The target is a bacterial helix-turn-helix domain-containing protein, and the binder is a nanobody, numbered sequentially along its chain.

Target: MPANVVTTEDLYFFKEELLQEIKNLFETHGTPKRKWLRSQDVQDLLCISAGTLHNLRDKGILPHSKISGVILYEYEDIVEVIRRNKV

Starting design: QVQLQESGGGLVQAGGSLRLSCTTSGLIDGLIAMSWFRQAPGEEREFVGAIRWIGGETDYADSVKGRFTISRDNAKNTFYLQMNSLKTEDTAVYYCAALTLLPDGNLKRAYYWGQGTQVTVSS

Modelled complex:
Amino acid sequence: MPANVVTTEDLYFFKEELLQEIKNLFETHGTPKRKWLRSQDVQDLLCISAGTLHNLRDKGILPHSKISGVILYEYEDIVEVIRRNKV
Amino acid sequence: QVQLQESGGGLVQAGGSLRLSCTTSGLIDGLIAMSWFRQAPGEEREFVGAIRWIGGETDYADSVKGRFTISRDNAKNTFYLQMNSLKTEDTAVYYCAALTLLPDGNLKRAYYWGQGTQVTVSS
Repeated sequence: MPANVVTTEDLYFFKEELLQEIKNLFETHGTPKRKWLRSQDVQDLLCISAGTLHNLRDKGILPHSKISGVILYEYEDIVEVIRRNKV
Repeated sequence: QVQLQESGGGLVQAGGSLRLSCTTSGLIDGLIAMSWFRQAPGEEREFVGAIRWIGGETDYADSVKGRFTISRDNAKNTFYLQMNSLKTEDTAVYYCAALTLLPDGNLKRAYYWGQGTQVTVSS
């Protein structure tokens, strides 16, 4: 198993994420932060199985983006799925 | 903000059945799961079961699996715990709890708890 190595690019992305979070803290109340989640994050957050998440994607209920084999979900779309869910 | 009220507790003979209700104070924003917990005197609170808001999957503690069933009635903002084949060991205060996604954008969740309802199973 390869060891985790912190690269210069990792530090740059960390810095940019931190600066964005600091800016968000200084902005006005009520402005939603953009956050991206991966499939495991969504499964943990919503307490759903991988199969249920797959169905949400296939049925077009949960918007997603696929980049280099990684599926990403916007936090706002997840909140909307919760809100619109009916029996 | 979210208010939960349990009802339907009482005294029942071993082998009997009881249905608990958990009524919410309207639509729950951010609901992830509705759960039932129980606590017998002198013991830690114990998970009984849950129903997921998305997908409707249910999950139960081994001690109640096959005997207890959780269901929901969205028209009445009500969740149920059907308890069959009750045993004296099921005697406890039963709580409903709503696991919710907080609206603060930080991916945090919180439980909101009901007041509890007593279930007593006599032999």

The binder's Ile32 in CDR1 rests on target Leu46 and Cys47. In CDR2, Arg52 and Trp53 hydrogen-bond to the target backbone at Cys47 and Ile82, while Ile54 nestles among target Ile48, Leu56, Val81 and Asn85. CDR3 surrounds target Leu45 with Leu101, Leu107 and Arg109.

All structures and outcomes here come from computational predictions of the interface, not from measurements. Every edit is to the binder, and each variant is compared with the baseline, the best design so far.

Does Ile32Val with Ile54Leu improve predicted binding, or is it a liability?

Result: It is a large liability. Both original isoleucines lie against the target, in CDR1 and CDR2. With one shortened and the other branched differently, the binder has no reliable placement, and the two effects cannot be separated.

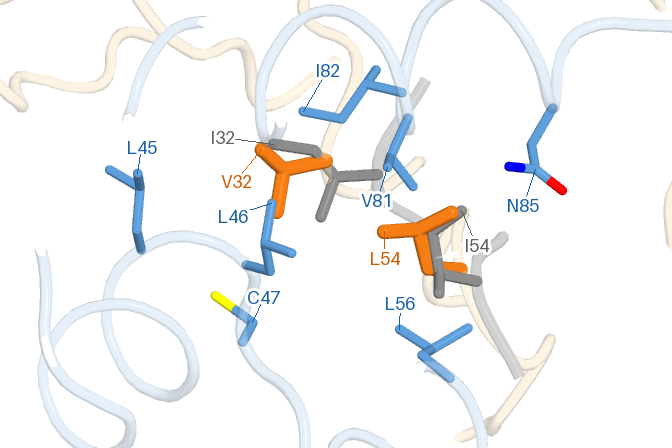
Ile32Val and Ile54Leu near target Leu46, Cys47 and Val81, with old side chains gray, new ones orange and target residues blue. These views use one predicted model apiece and draw its polar contacts as dashes; the description keeps to bonds found in a majority of the models.

Does the Arg109Lys, Ala110Pro variant weaken or strengthen the modelled association?

Result: It weakens it greatly, leaving the binding geometry uncertain. Arg109 hydrogen-bonds to the backbone of target Asp44 and Leu45, whereas Ala110 has no lasting contact. Lysine keeps the positive charge, and proline might distort CDR3.

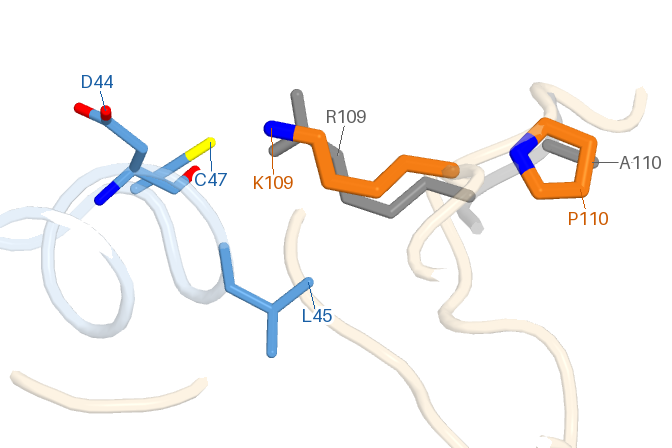
Arg109Lys and Ala110Pro, overlaid on the earlier pose, near target Asp44 and Leu45.

Could you tell me whether Gly30Asp with Ile54Leu improves predicted affinity?

Result: No, it drops, and no dependable pose emerges. Gly30 in CDR1 only grazes target Ile82, a nonpolar neighbour that may not suit aspartate, but the leucine could also be responsible.

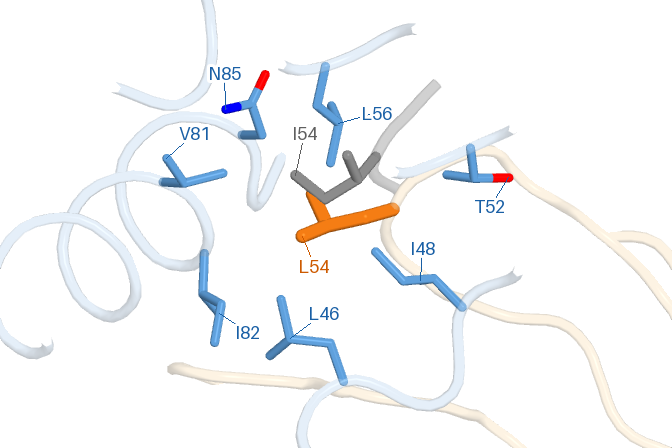
Ile54Leu near target Ile48, Leu56 and Val81.

Can Leu102Asp with Arg109Lys be regarded as beneficial for engaging the target?

Result: No, it is predicted to be highly detrimental. Leu102 in CDR3 lightly brushes target Tyr75. Placing a charge there may be costly, but with Arg109 also replaced and the pose unresolved, the cause stays open.

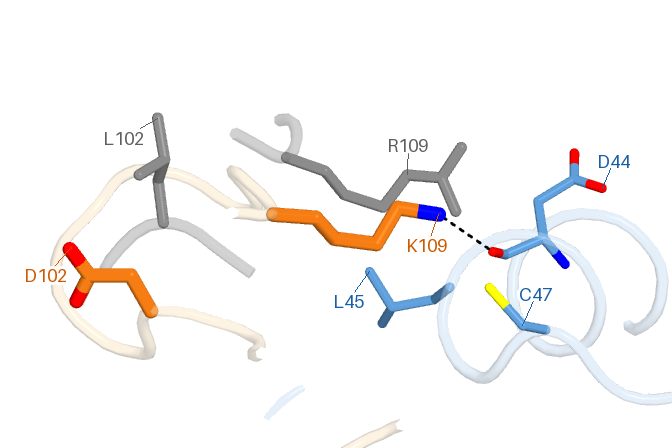
Arg109Lys and Leu102Asp, with target Asp44, Leu45 and Cys47.

Is the Ile54Val variant worth synthesizing if the goal is tighter binding?

Result: Yes, the prediction favors it, and it becomes the baseline. Valine keeps target Leu56 and Val81, trading Ile48 and Asn85 for Ile82 in this model. A smaller side chain with the same branching near the backbone seems to fit this hydrophobic patch better.

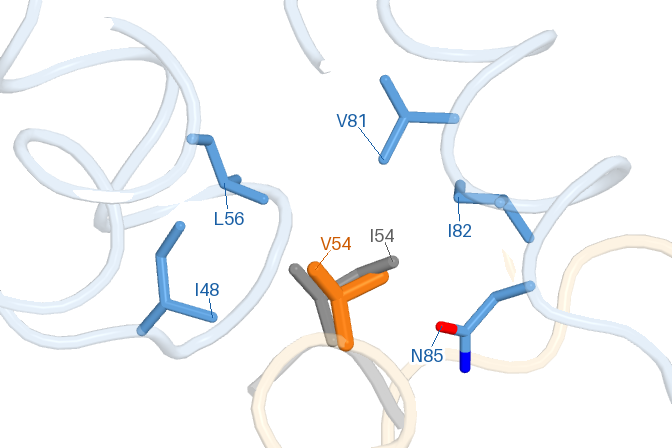
Ile54Val, with the old binder overlaid on the new pose, near target Leu56, Val81 and Ile82.

Does Gly30Leu with Asn106Ser help modelled binding, or is it a liability?

Result: It helps, and both edits join the baseline. Where glycine hardly reached target Ile82, leucine lies against both Ile82 and Arg83, and the binder's Asp29 gains a salt bridge to Arg83. Position 106 in CDR3 goes from no stable contact to skimming target Lys35. The fuller CDR1 contact is a plausible explanation, though neither edit is tested alone.

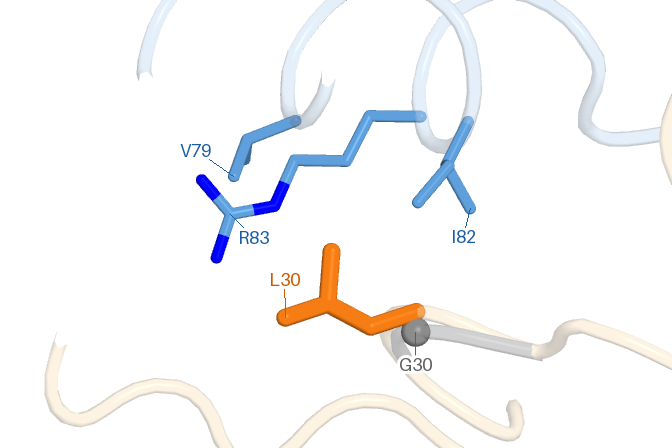
Gly30Leu beside target Val79, Ile82 and Arg83.

Does the Leu31Phe, Val54Leu variant weaken or strengthen the predicted association?

Result: It weakens it. Position 31 only grazes target Ile82 either way. Leu54 keeps target Val81 and picks up Asn85 but loses Leu56 and Ile82. The binder's Trp53 also stops packing on Ile82 and rearranges its hydrogen bonding with Asn85, suggesting that leucine disturbs the fit of CDR2.

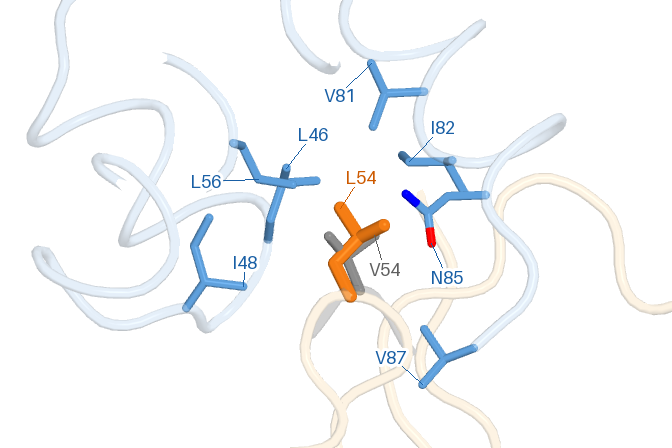
Val54Leu near target Leu56, Val81, Ile82 and Asn85.

Would you say Ala110Arg improves the computed affinity?

Result: No, it holds about steady, and the baseline keeps alanine. Neither side chain makes a lasting contact from this CDR3 position, so the added charge has no evident partner.

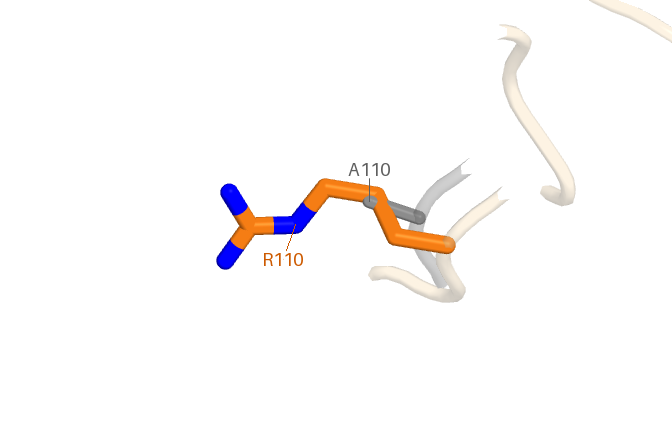
Ala110Arg, with the old binder overlaid on the new pose and no target residue close enough to draw.

Can Gly55Asp with Arg109Ile be considered beneficial for engagement?

Result: No, it is strongly detrimental in the model, which cannot place the binder reliably. Isoleucine's side chain cannot supply Arg109's hydrogen bonds to the target backbone. Aspartate may also crowd CDR2 where Gly55 brushes target Thr52.

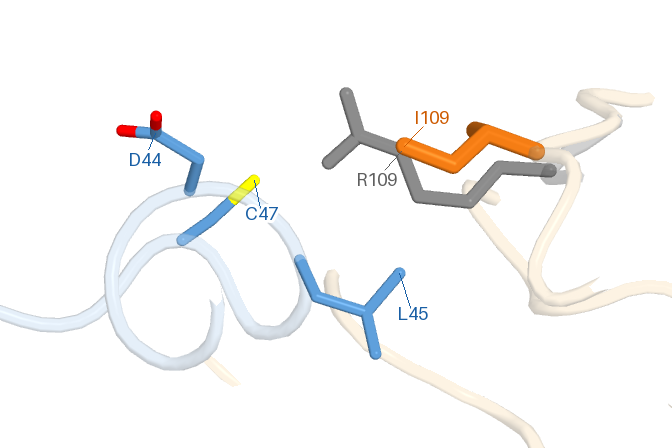
Arg109Ile, overlaid on the earlier pose, near target Asp44 and Leu45.

Is the Leu30Glu, Leu107Arg variant worth making for tighter binding?

Result: No, it is expected to bind far worse, and its pose is uncertain. Leu30 covers target Ile82 and Arg83, and Leu107 covers target Lys35, Leu45 and Tyr75. Charging both probably sacrifices hydrophobic packing, and the arginine may also repel Lys35.

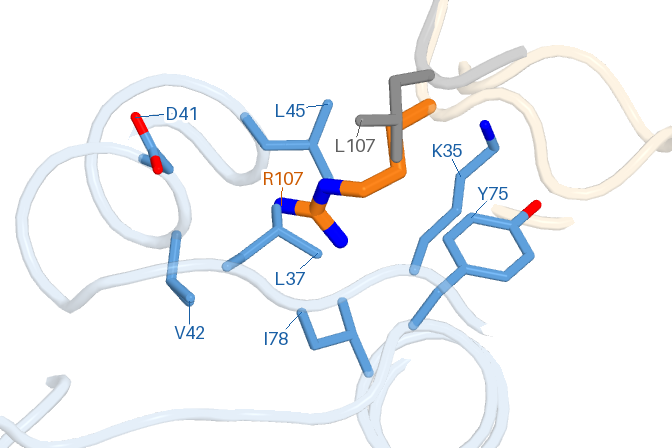
Leu107Arg, overlaid on the earlier pose, near target Lys35, Leu45 and Tyr75.

Does Leu31Ile with Leu101Phe improve predicted binding, or is it a liability?

Result: It is a serious liability. Position 31 still just skims target Ile82. Phe101 keeps leucine's contacts with target Leu45 and Tyr75 and adds Val79, but the binder shifts. Its Asp29 loses the salt bridge to Arg83, and its Glu57 loses a hydrogen bond to the target's Ser49 backbone. The bulkier ring may gain a local contact at the expense of the overall fit.

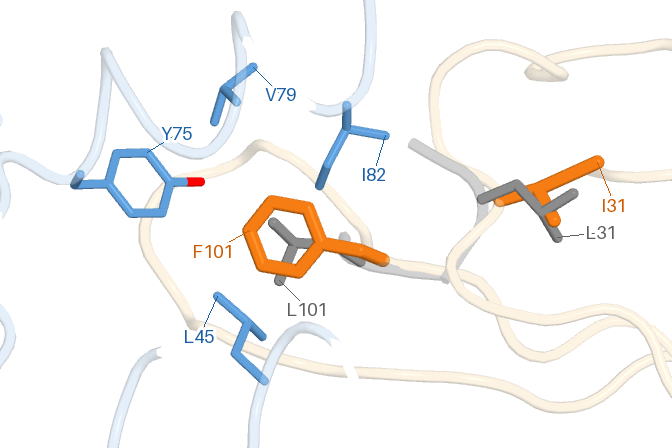
Leu101Phe and Leu31Ile near target Leu45, Tyr75, Val79 and Ile82.

Does the Ile32Met, Gly105Ser variant weaken or strengthen the computed association?

Result: It weakens it sharply, with no trustworthy pose. Flexible methionine may fit target Leu46 and Cys47 less snugly than isoleucine. Gly105 in CDR3 hydrogen-bonds through its backbone to target Lys35, perhaps in a shape that serine adopts less easily.

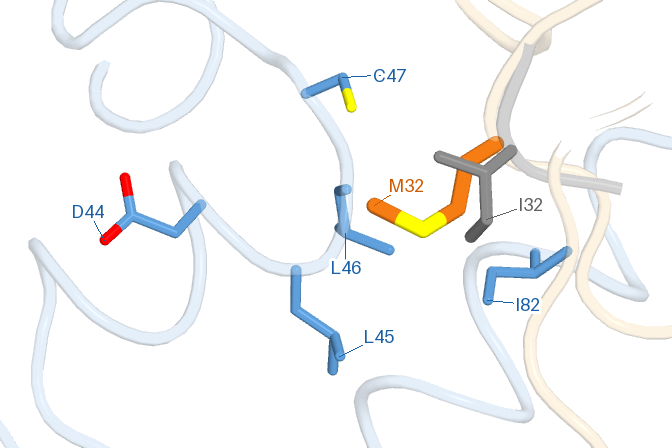
Ile32Met, overlaid on the earlier pose, near target Leu46 and Cys47.

Can you tell whether Leu101Ile with Gly105Leu improves modelled affinity?

Result: No, it falls steeply. Ile101 keeps target Leu45 but loses Tyr75, while Leu105 exchanges glycine's hydrogen bond to target Lys35 for packing on Lys33 and Tyr75. The binder moves, its Leu30 reaching target Val79 and its Arg109 losing the hydrogen bond to Leu45. The new packing apparently cannot make up for the displacement.

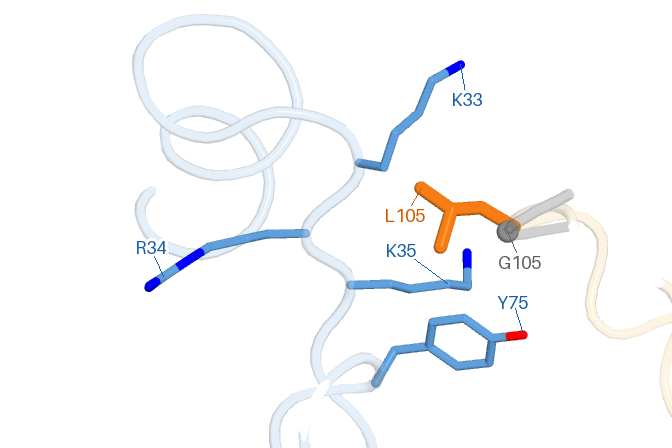
Gly105Leu near target Lys33, Lys35 and Tyr75.

Can Ile32Leu be regarded as beneficial for engaging the target?

Result: No, it is predicted to be detrimental. Leucine keeps target Leu46 but swaps Cys47 for Ile82. Since the two side chains are equal in size and similarly nonpolar, shape probably matters here.

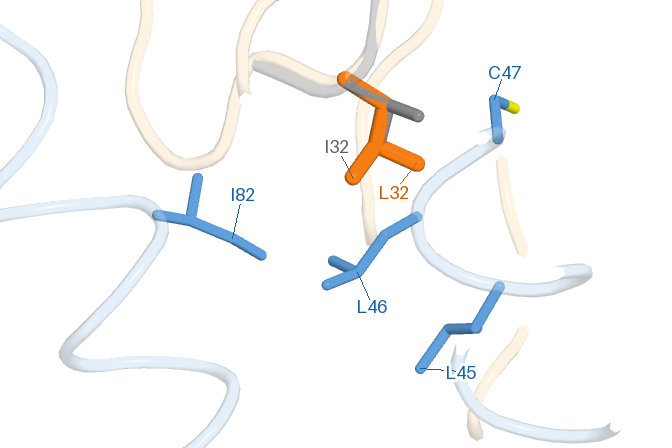
Ile32Leu near target Leu46, Cys47 and Ile82.

Is the Thr100Val, Ala110Lys variant worth synthesizing for tighter binding?

Result: Yes, it is predicted to bind better, and both edits enter the baseline. Neither CDR3 position touches the target consistently before or after, so the contacts do not explain the gain.

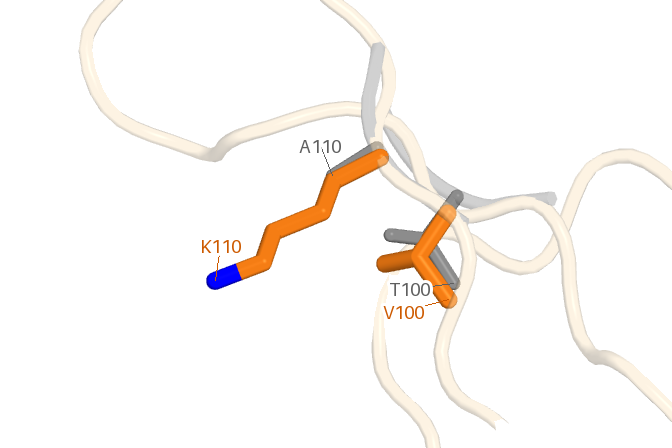
Thr100Val and Ala110Lys, with no target residue close enough to draw.

Does Glu57Asp with Arg109Lys improve predicted binding, or is it a liability?

Result: Neither; it is about neutral, and the baseline stays. In CDR2, the shorter Asp57 keeps glutamate's hydrogen bond to target Thr52 but loses those to Ser49, and the binder's Trp53 stops packing on Ile82. Lys109 preserves the hydrogen bonds to the target backbone at Asp44 and Leu45, though not the packing on Leu45. Lysine can thus serve here, so the earlier losses with it may reflect its partner edits or the earlier baseline.

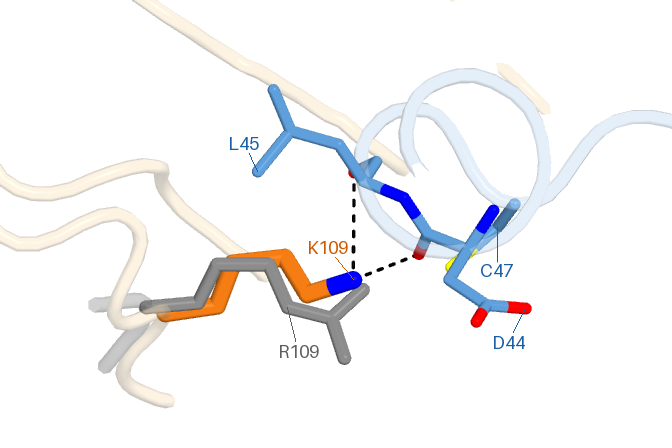
Arg109Lys near target Asp44, Leu45 and Cys47.

The best design carries Gly30Leu, Ile54Val, Thr100Val, Asn106Ser and Ala110Lys. It is predicted to bind far better than the start, with moderate confidence in its interface.

Final design: QVQLQESGGGLVQAGGSLRLSCTTSGLIDLLIAMSWFRQAPGEEREFVGAIRWVGGETDYADSVKGRFTISRDNAKNTFYLQMNSLKTEDTAVYYCAALVLLPDGSLKRKYYWGQGTQVTVSS

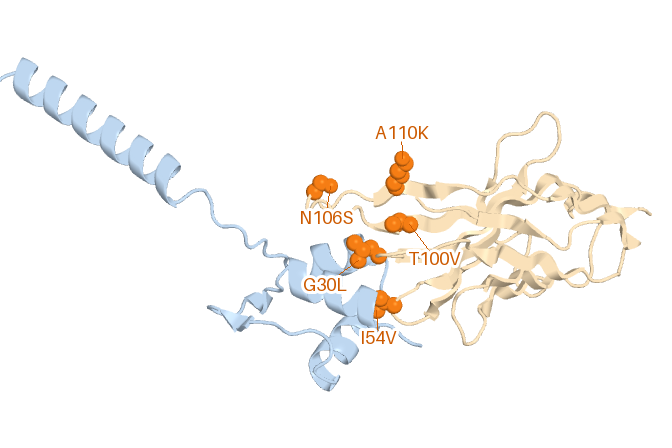
The final complex, with the target pale blue, the binder pale orange and the side chains that differ from the start as orange spheres.

The predictions favor closely fitted aliphatic side chains on this target's hydrophobic patches: binder Leu30 on Ile82 and Arg83, Ile32 on Leu46 and Cys47, Val54 among Ile48, Leu56, Val81 and Ile82, and Leu101 and Leu107 around Leu45.

Polar contacts complete the modelled interface, many to the target backbone. Binder Arg52 bonds to Cys47, Trp53 to Ile82 and Asn85, framework Lys76 to Asn85 and Val87, and a long, positive side chain at 109 to Asp44 and Leu45. Acidic binder residues suit position 29, opposite Arg83, and position 57, opposite Ser49 and Thr52.

The predictions disfavor leucine at binder position 32. On the weaker evidence of paired edits, they also argue against leucine at 54, charges at 30, 102 and 107, isoleucine at 109, proline at 110, and replacing Gly55, Leu101 or Gly105.